# Designing a minibinder for methylmalonyl-CoA epimerase

The target is methylmalonyl-CoA epimerase from an Actinomycetes bacterium.

Target sequence: MTPSGCCASIARRSTGSPTPCSTRRRSTAKSWTPSSATSSRIPARARRSARSGSSRRCPPTSGALAAAVEAGAAGSIARVQACGIHHLGVAVEDLDAAVTTYEQIFGARLEHRETVPDQGVEAASLKVGEGRVELLASLGEETPVGKFLTKRGPGMHHVAYEVADVRAAIDELAERGVELVDEEPRQGLFGLEVAFLHPDAVHGVLAELVTDGAH

Starting binder: GVDETLDTLTYLIENPSDSDDDRELFEESLRLLKKLRREAKGNVSPRFQEVADKAWIWFIYFFPKP

Predicted starting complex, target first:
Amino acid sequence: MTPSGCCASIARRSTGSPTPCSTRRRSTAKSWTPSSATSSRIPARARRSARSGSSRRCPPTSGALAAAVEAGAAGSIARVQACGIHHLGVAVEDLDAAVTTYEQIFGARLEHRETVPDQGVEAASLKVGEGRVELLASLGEETPVGKFLTKRGPGMHHVAYEVADVRAAIDELAERGVELVDEEPRQGLFGLEVAFLHPDAVHGVLAELVTDGAH
Amino acid sequence: GVDETLDTLTYLIENPSDSDDDRELFEESLRLLKKLRREAKGNVSPRFQEVADKAWIWFIYFFPKP
């Protein structure tokens, strides 16, 4: 005798509504293949009206582009409008120890921690005042970060600048001949949309552009 | 062409070296990969995309030294 139709009607139902957990086997334990690219373009849309004084985030229409167009200064169009430094990337040998050190010395607060097997990296994002430090540790000696640590030791890795729209920044910089590592936006750590500039463009610094949007 | 560029990047990723010659070859191959993607208007094979994703990861984490 089956008393409840509430569960039965849900059985076809992958989520087994009354059962909390599916012990679905892990999909593949050893996939090194990156995910598919996420290169959707957002069509032109109506801009938000600018109200006075809101500078919490990177506004969509920054003054740098408007100033370049207004002044007719084609030679200065290569300037990307950054809202600020989003984070410093730091390669470390022991992620747990480094998180503790930053918490103890600088009062940093761990916001996110992520293991990214297909990049060979384990990372922690720490809030420090209004900025962030992104700690990067390797998942093995053969990984890109592992090779970095073996050859160069721990230390500064990159600086990230927040921009309103990474795709727009890529297009502007590429048009002006500034070299990017890739001309497509990439999915970075912690859900960020990113692009990297070639270090020669920034006097030997690996510079990253990020959009830290609601998505 | 395309296959040769992909083969070169795959080799360099599988045999990473800190030499200036390998870094230059990697950067030249990456620039060519970007050009080929542009010429194809993004219509590239799964292998192309896999190599591009790996090359991006290896460049930003291992090859960023000028």

Every structure and outcome here is a computational prediction, not a laboratory measurement.

## Helix 3 and its neighbors

Does Arg31Gln/Phe62Tyr tend to improve or spoil binding? It is predicted to spoil it badly. In binder helix 2, position 31 trades a salt bridge with target Glu179 for a hydrogen bond. In helix 3, Tyr62 keeps target Lys147 and Lys151 but loses Pro144. Either change could be responsible, so the starting design remains the parent, the best design so far.

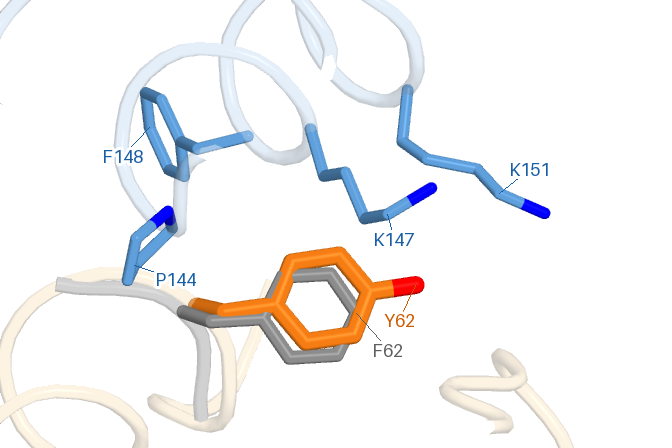
Phe62Tyr near target Pro144, Lys147 and Lys151, with the old side chain gray, the new one orange and target residues blue. These views use one predicted model apiece and draw its polar contacts as dashes; the text counts only contacts that most of the models share.

Does binding drop after Ile60Leu? No, it is predicted to stay level. Leucine keeps the backbone hydrogen bond to target His157 and the contact with Phe196, and adds Leu206, though salt bridges disappear elsewhere. Either aliphatic shape seems to fit, and the parent keeps Ile60.

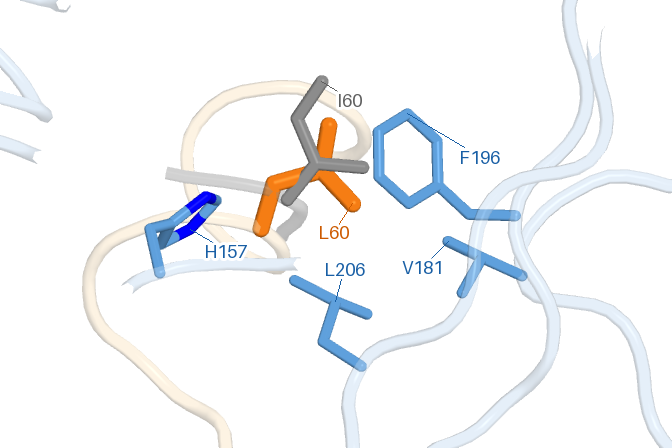
Ile60Leu with target His157, Phe196 and Leu206.

Does Trp58Asn do anything to binding? Yes, it weakens the predicted binding. Tryptophan lies against target Thr143, Pro144 and Lys147, while asparagine only grazes the latter two. A small polar side chain probably cannot replace that broad ring surface.

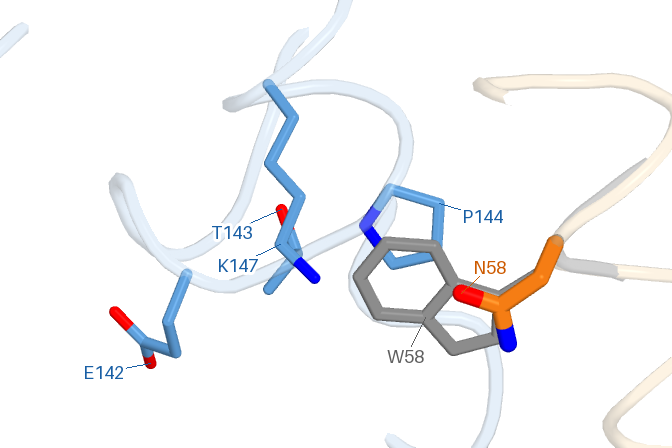
Trp58Asn with target Thr143, Pro144 and Lys147.

Is Lys54Trp deleterious? Yes, severely so in the prediction. The original helix 3 lysine only brushes target Pro34, and the variant cannot be placed reliably. Added bulk may be the trouble, but the contacts don't explain it.

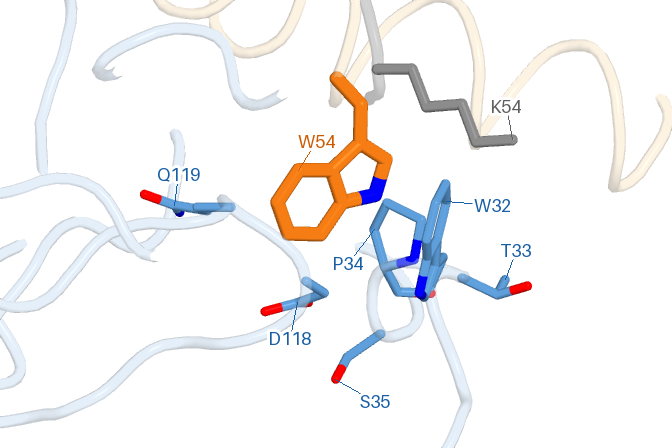
Lys54Trp overlaid on the parent's pose, near target Trp32, Pro34 and Ser35.

Would I regret ordering Arg31His/Arg37Phe/Asp53Leu? Probably: predicted binding is far worse, with no dependable pose. The original residues form salt bridges with target Glu179, Asp182 and Arg186, respectively. Removing these charges together plausibly costs too much, though no substitution can be singled out.

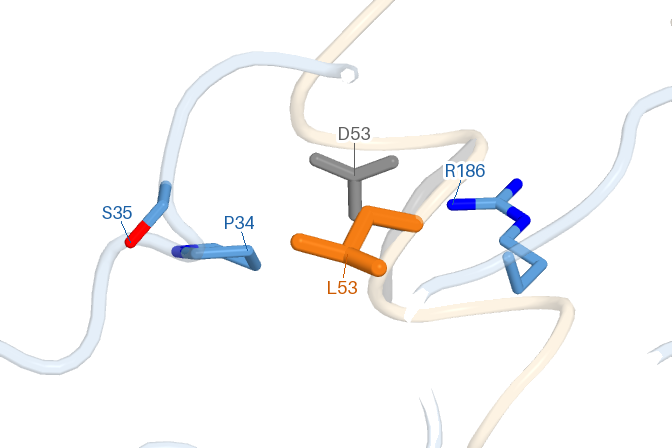
Asp53Leu overlaid on the parent's pose, near target Pro34 and Arg186.

Does Glu27Met/Trp58Phe/Lys65Arg weaken or strengthen binding? It is expected to weaken it. Met27 in helix 2 cannot keep glutamate's hydrogen bond to target His198, and Phe58 hardly reaches Pro144 and Lys147, much like Asn58. Arg65 in the binder's tail adds target Phe148, but the pose shifts, blurring the individual effects.

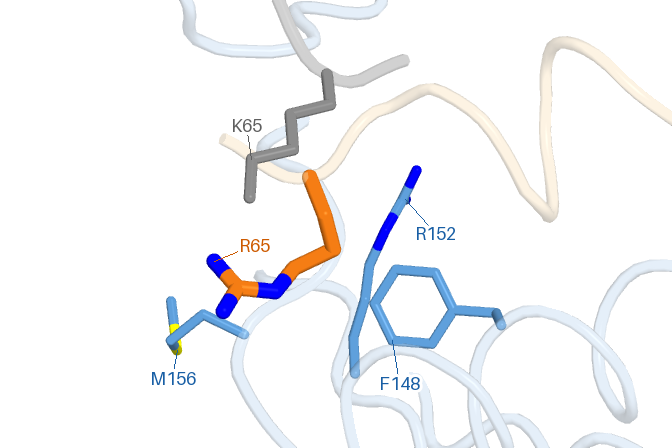
Lys65Arg with target Phe148 and Arg152.

Is Arg31Asn/Asp53Trp/Trp58Ile likely to help or hurt? It is predicted to hurt greatly, leaving no credible pose. The variant removes the charges that pair with target Glu179 and Arg186, along with the ring covering Pro144. Any of these losses could matter.

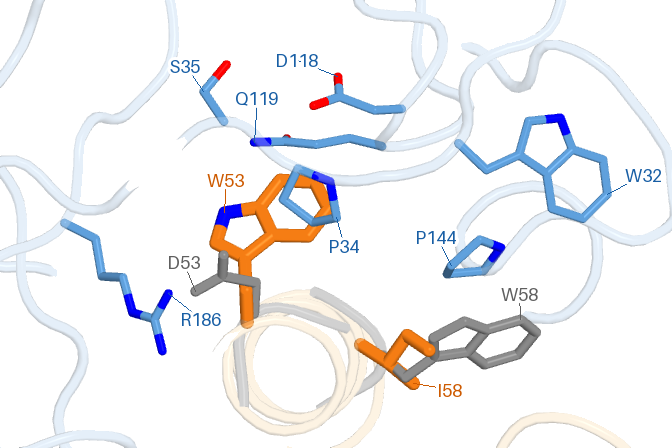
Asp53Trp/Trp58Ile overlaid on the parent's pose, near target Pro144 and Arg186.

## Around target Pro144 and Gln119

After Pro16Ile/Glu27His/Tyr61Leu, does binding go down? Yes, the predicted binding falls. Ile16, in a binder loop, still touches target Lys147, and His27 still hydrogen-bonds to His198. Leu61 keeps target Pro144 and Val145 but loses Gln119 and meets His157 through a backbone hydrogen bond. Losing the ring may matter, although it isn't tested alone.

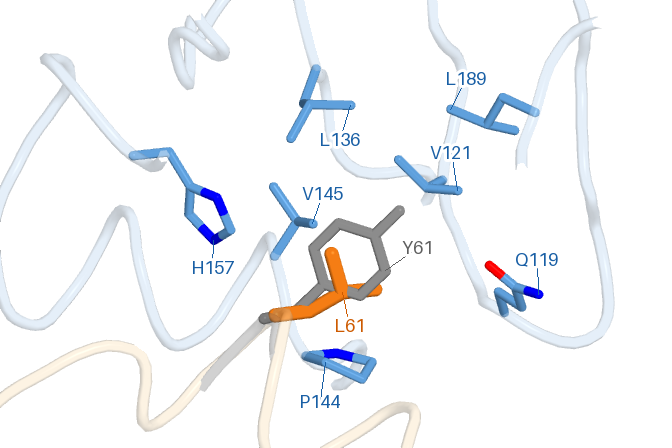
Tyr61Leu with target Gln119, Pro144, Val145 and His157.

Does Asp53Trp/Ile57Gln make any difference? Yes, modelled binding is much weaker and the placement uncertain. These helix 3 substitutions remove the salt bridge to target Arg186 and put a polar group where isoleucine meets Gln119. Every variant lacking Asp53 has fared badly, though each carries other changes.

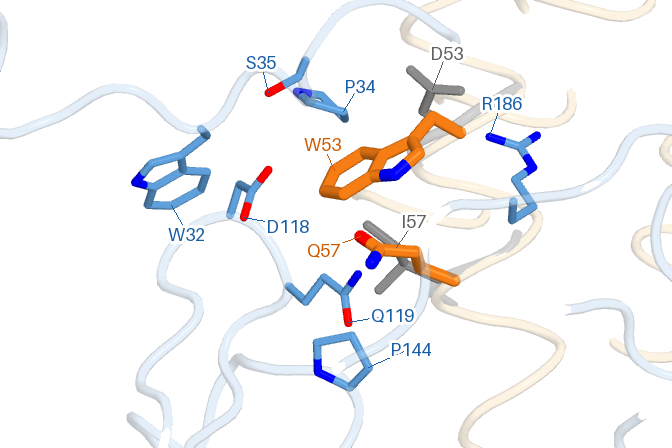
Asp53Trp/Ile57Gln overlaid on the parent's pose, near target Gln119 and Arg186.

Is Tyr61Phe harmful to binding? No, it is predicted to be advantageous. Without the hydroxyl, the hydrogen bond to target Gln119 goes and the pose shifts. The ring gains Leu136 and Phe148 while keeping Pro144, Val145 and His157, suggesting that this largely hydrophobic pocket values nonpolar contact over that bond. This variant becomes the parent.

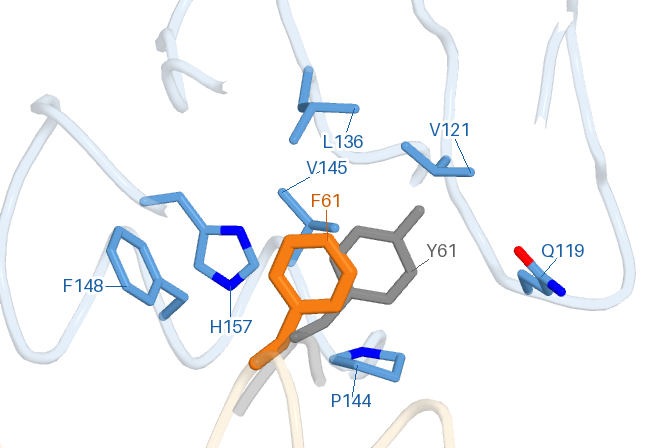
Tyr61Phe with target Gln119, Leu136, Val145 and Phe148.

Is Asp18Gln/Phe61Trp an order I'd regret? Probably, since predicted binding falls sharply. Gln18, in a binder loop, loses the parent's salt bridge to target Lys151. Trp61 restores a hydrogen bond to Gln119 and reaches Val121, but loses Phe148 as the pose shifts. The larger ring may fit poorly, or the missing charge may be to blame.

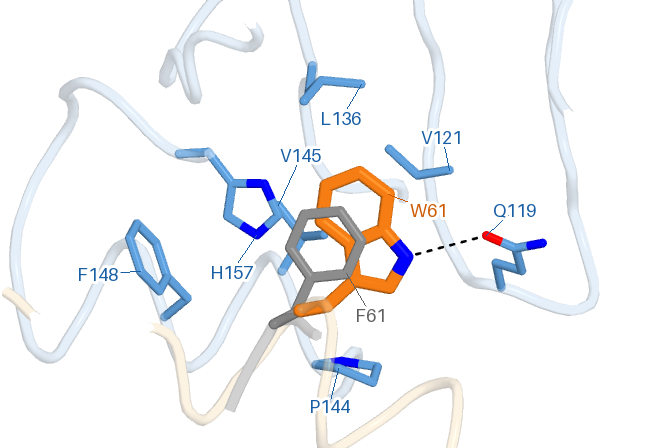
Phe61Trp with target Gln119, Val121 and Phe148.

## The rim and the patch around target Val181

Does Gln49Asp/Pro66Ala strengthen or weaken binding? It weakens it in the prediction. Position 49 in helix 3 loses its faint contact with target Arg186, and the terminal alanine scarcely reaches Arg152, where proline rested. The pose shifts too, and these small local losses don't clearly explain the result.

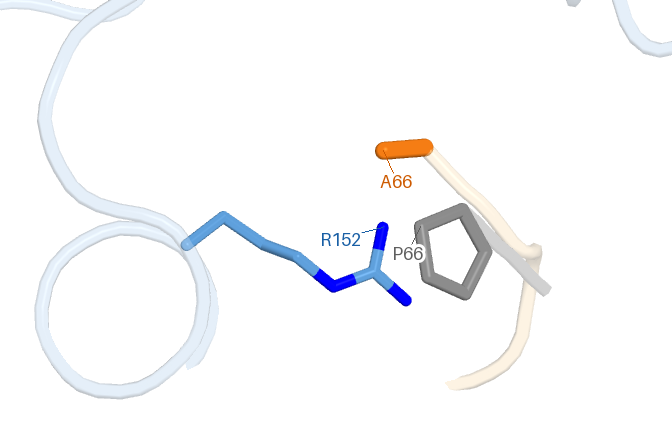
Pro66Ala with target Arg152.

Does Phe59Val tend to improve binding or spoil it? It spoils the predicted binding by a wide margin. This helix 3 phenylalanine spans target Val181, His198 and Pro199, whereas valine reaches only Val181. It is probably too short, and its β-branching also suits helices poorly.

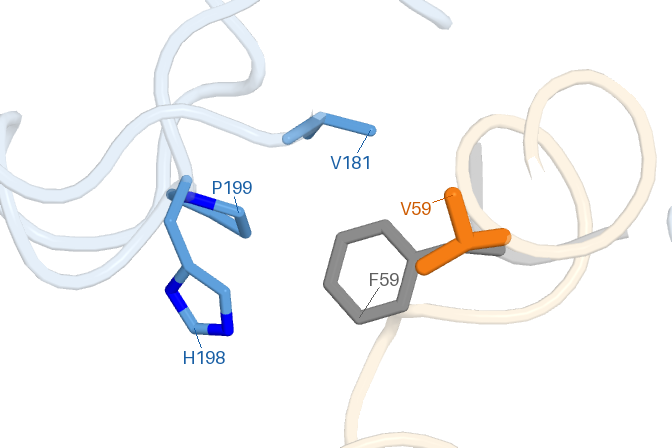
Phe59Val with target Val181, His198 and Pro199.

Does binding fall with Ile60Phe? Yes, steeply in the prediction, and no trustworthy pose emerges. Isoleucine and leucine both fit against target Phe196 with their backbone bonded to His157, so the rigid ring may simply be too large.

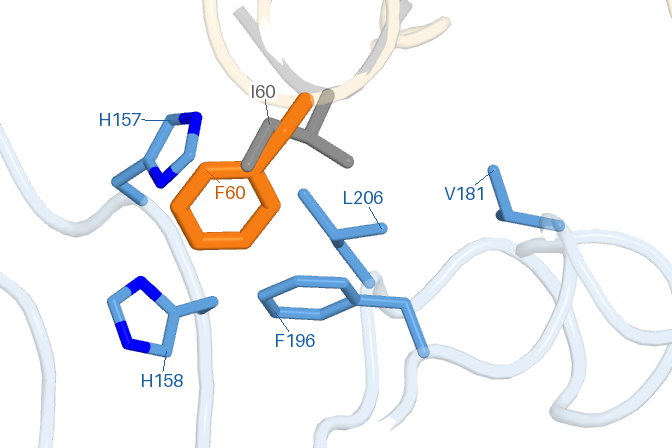
Ile60Phe with target His157, Phe196 and Leu206.

Does Trp56Arg/Pro64Leu affect binding at all? Yes, it is predicted to strengthen it. In helix 3, Arg56 gives up tryptophan's contacts with target Val194 and Phe196 and, despite nearby Arg186, forms a salt bridge with Asp182, which binder Arg37 releases. In the tail, Leu64 rests on target Pro199 and makes a backbone hydrogen bond to Arg152. Either could drive the gain, and both enter the parent.

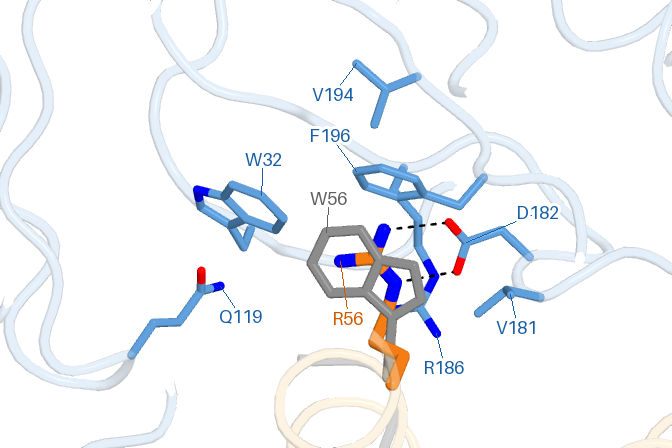
Trp56Arg with target Asp182, Arg186, Val194 and Phe196.

Is Arg31Glu/Phe59Met deleterious? Yes, according to the prediction. Glu31 loses the salt bridge to target Glu179 and puts a negative charge near Glu183, while Met59 only skims Val181 and His198. Both repulsion and the missing ring plausibly contribute.

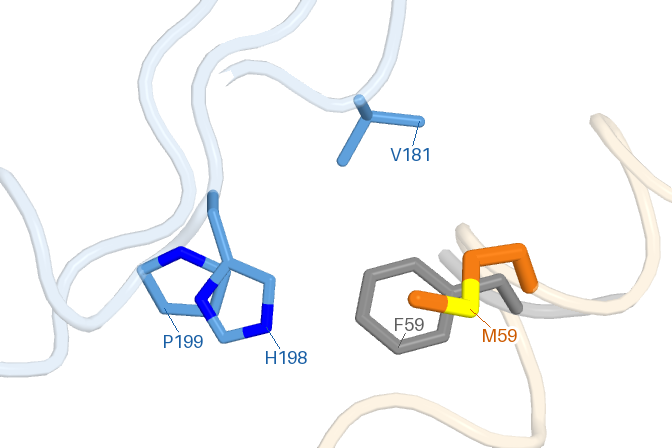
Phe59Met with target Val181, His198 and Pro199.

## Where helices 2 and 3 meet the target

Would ordering Arg37Lys/Phe62Leu be a mistake? Not really; predicted binding is about unchanged. Lys37 preserves the salt bridge to target Glu184, and Leu62 still leans on Lys147. A positive charge and a hydrophobic side chain, respectively, seem sufficient. The parent stays as it is.

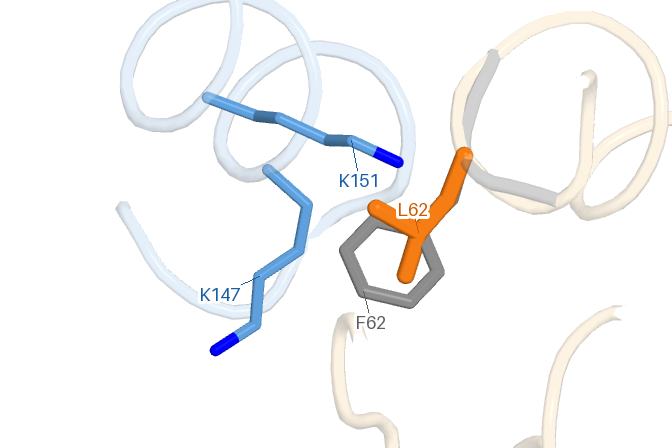
Phe62Leu with target Lys147 and Lys151.

Does Leu30Tyr/Ile57Leu/Phe59Tyr weaken or strengthen binding? It is predicted to strengthen it. Leu30 in helix 2 has no stable target contact, but Tyr30 lies against target Val181 and hydrogen-bonds to its backbone. Tyr59 keeps Val181 and gains a hydrogen bond to His198, while Leu57 preserves contact with Gln119 and Pro144. The new bonds are a plausible explanation, though no substitution is isolated. All three are kept.

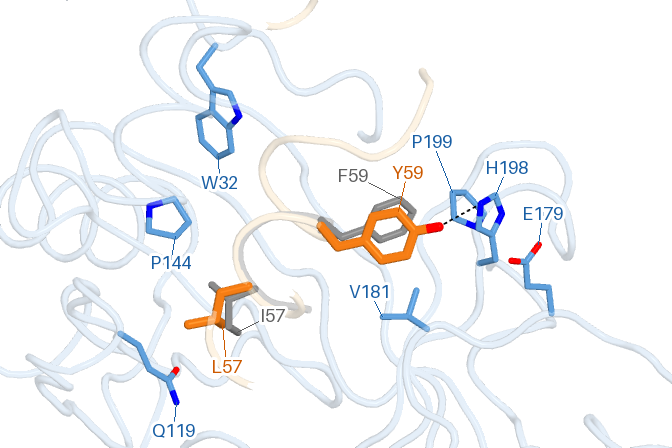
Ile57Leu/Phe59Tyr with target Gln119, Pro144, Val181 and His198.

## What this target wants

That last variant, Leu30Tyr/Trp56Arg/Ile57Leu/Phe59Tyr/Tyr61Phe/Pro64Leu relative to the start, is the best overall. Its predicted binding is far better than the starting design's, and its interface is modelled with confidence.

Final binder: GVDETLDTLTYLIENPSDSDDDRELFEESYRLLKKLRREAKGNVSPRFQEVADKARLWYIFFFLKP

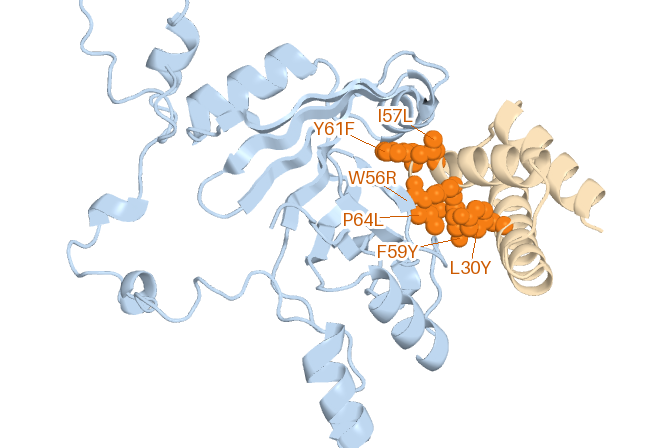
The final complex, with the target pale blue, the binder pale orange and side chains that differ from the start as orange spheres.

The predictions favor a largely hydrophobic core on binder helix 3. It has tryptophan at 58 over target Pro144 and Lys147, an aromatic ring at 59 spanning Val181 and His198, isoleucine or leucine at 60 against Phe196, and phenylalanine at 61 among Leu136, Val145 and Phe148. Position 62 appears to accept leucine as well as phenylalanine.

Around that core, the predictions favor complementary charges, though the evidence comes from combined substitutions. Binder Arg31, Lys34, Arg38 and Arg56 face the target's acidic stretch from Glu179 to Glu183, and Asp53 pairs with Arg186. Tyr30 and Leu64 extend the contact to target Val181 and Pro199.

They argue against shrinking 58 or 59, placing phenylalanine at 60 or tryptophan at 54, and, less certainly, removing the charge at 31 or 53.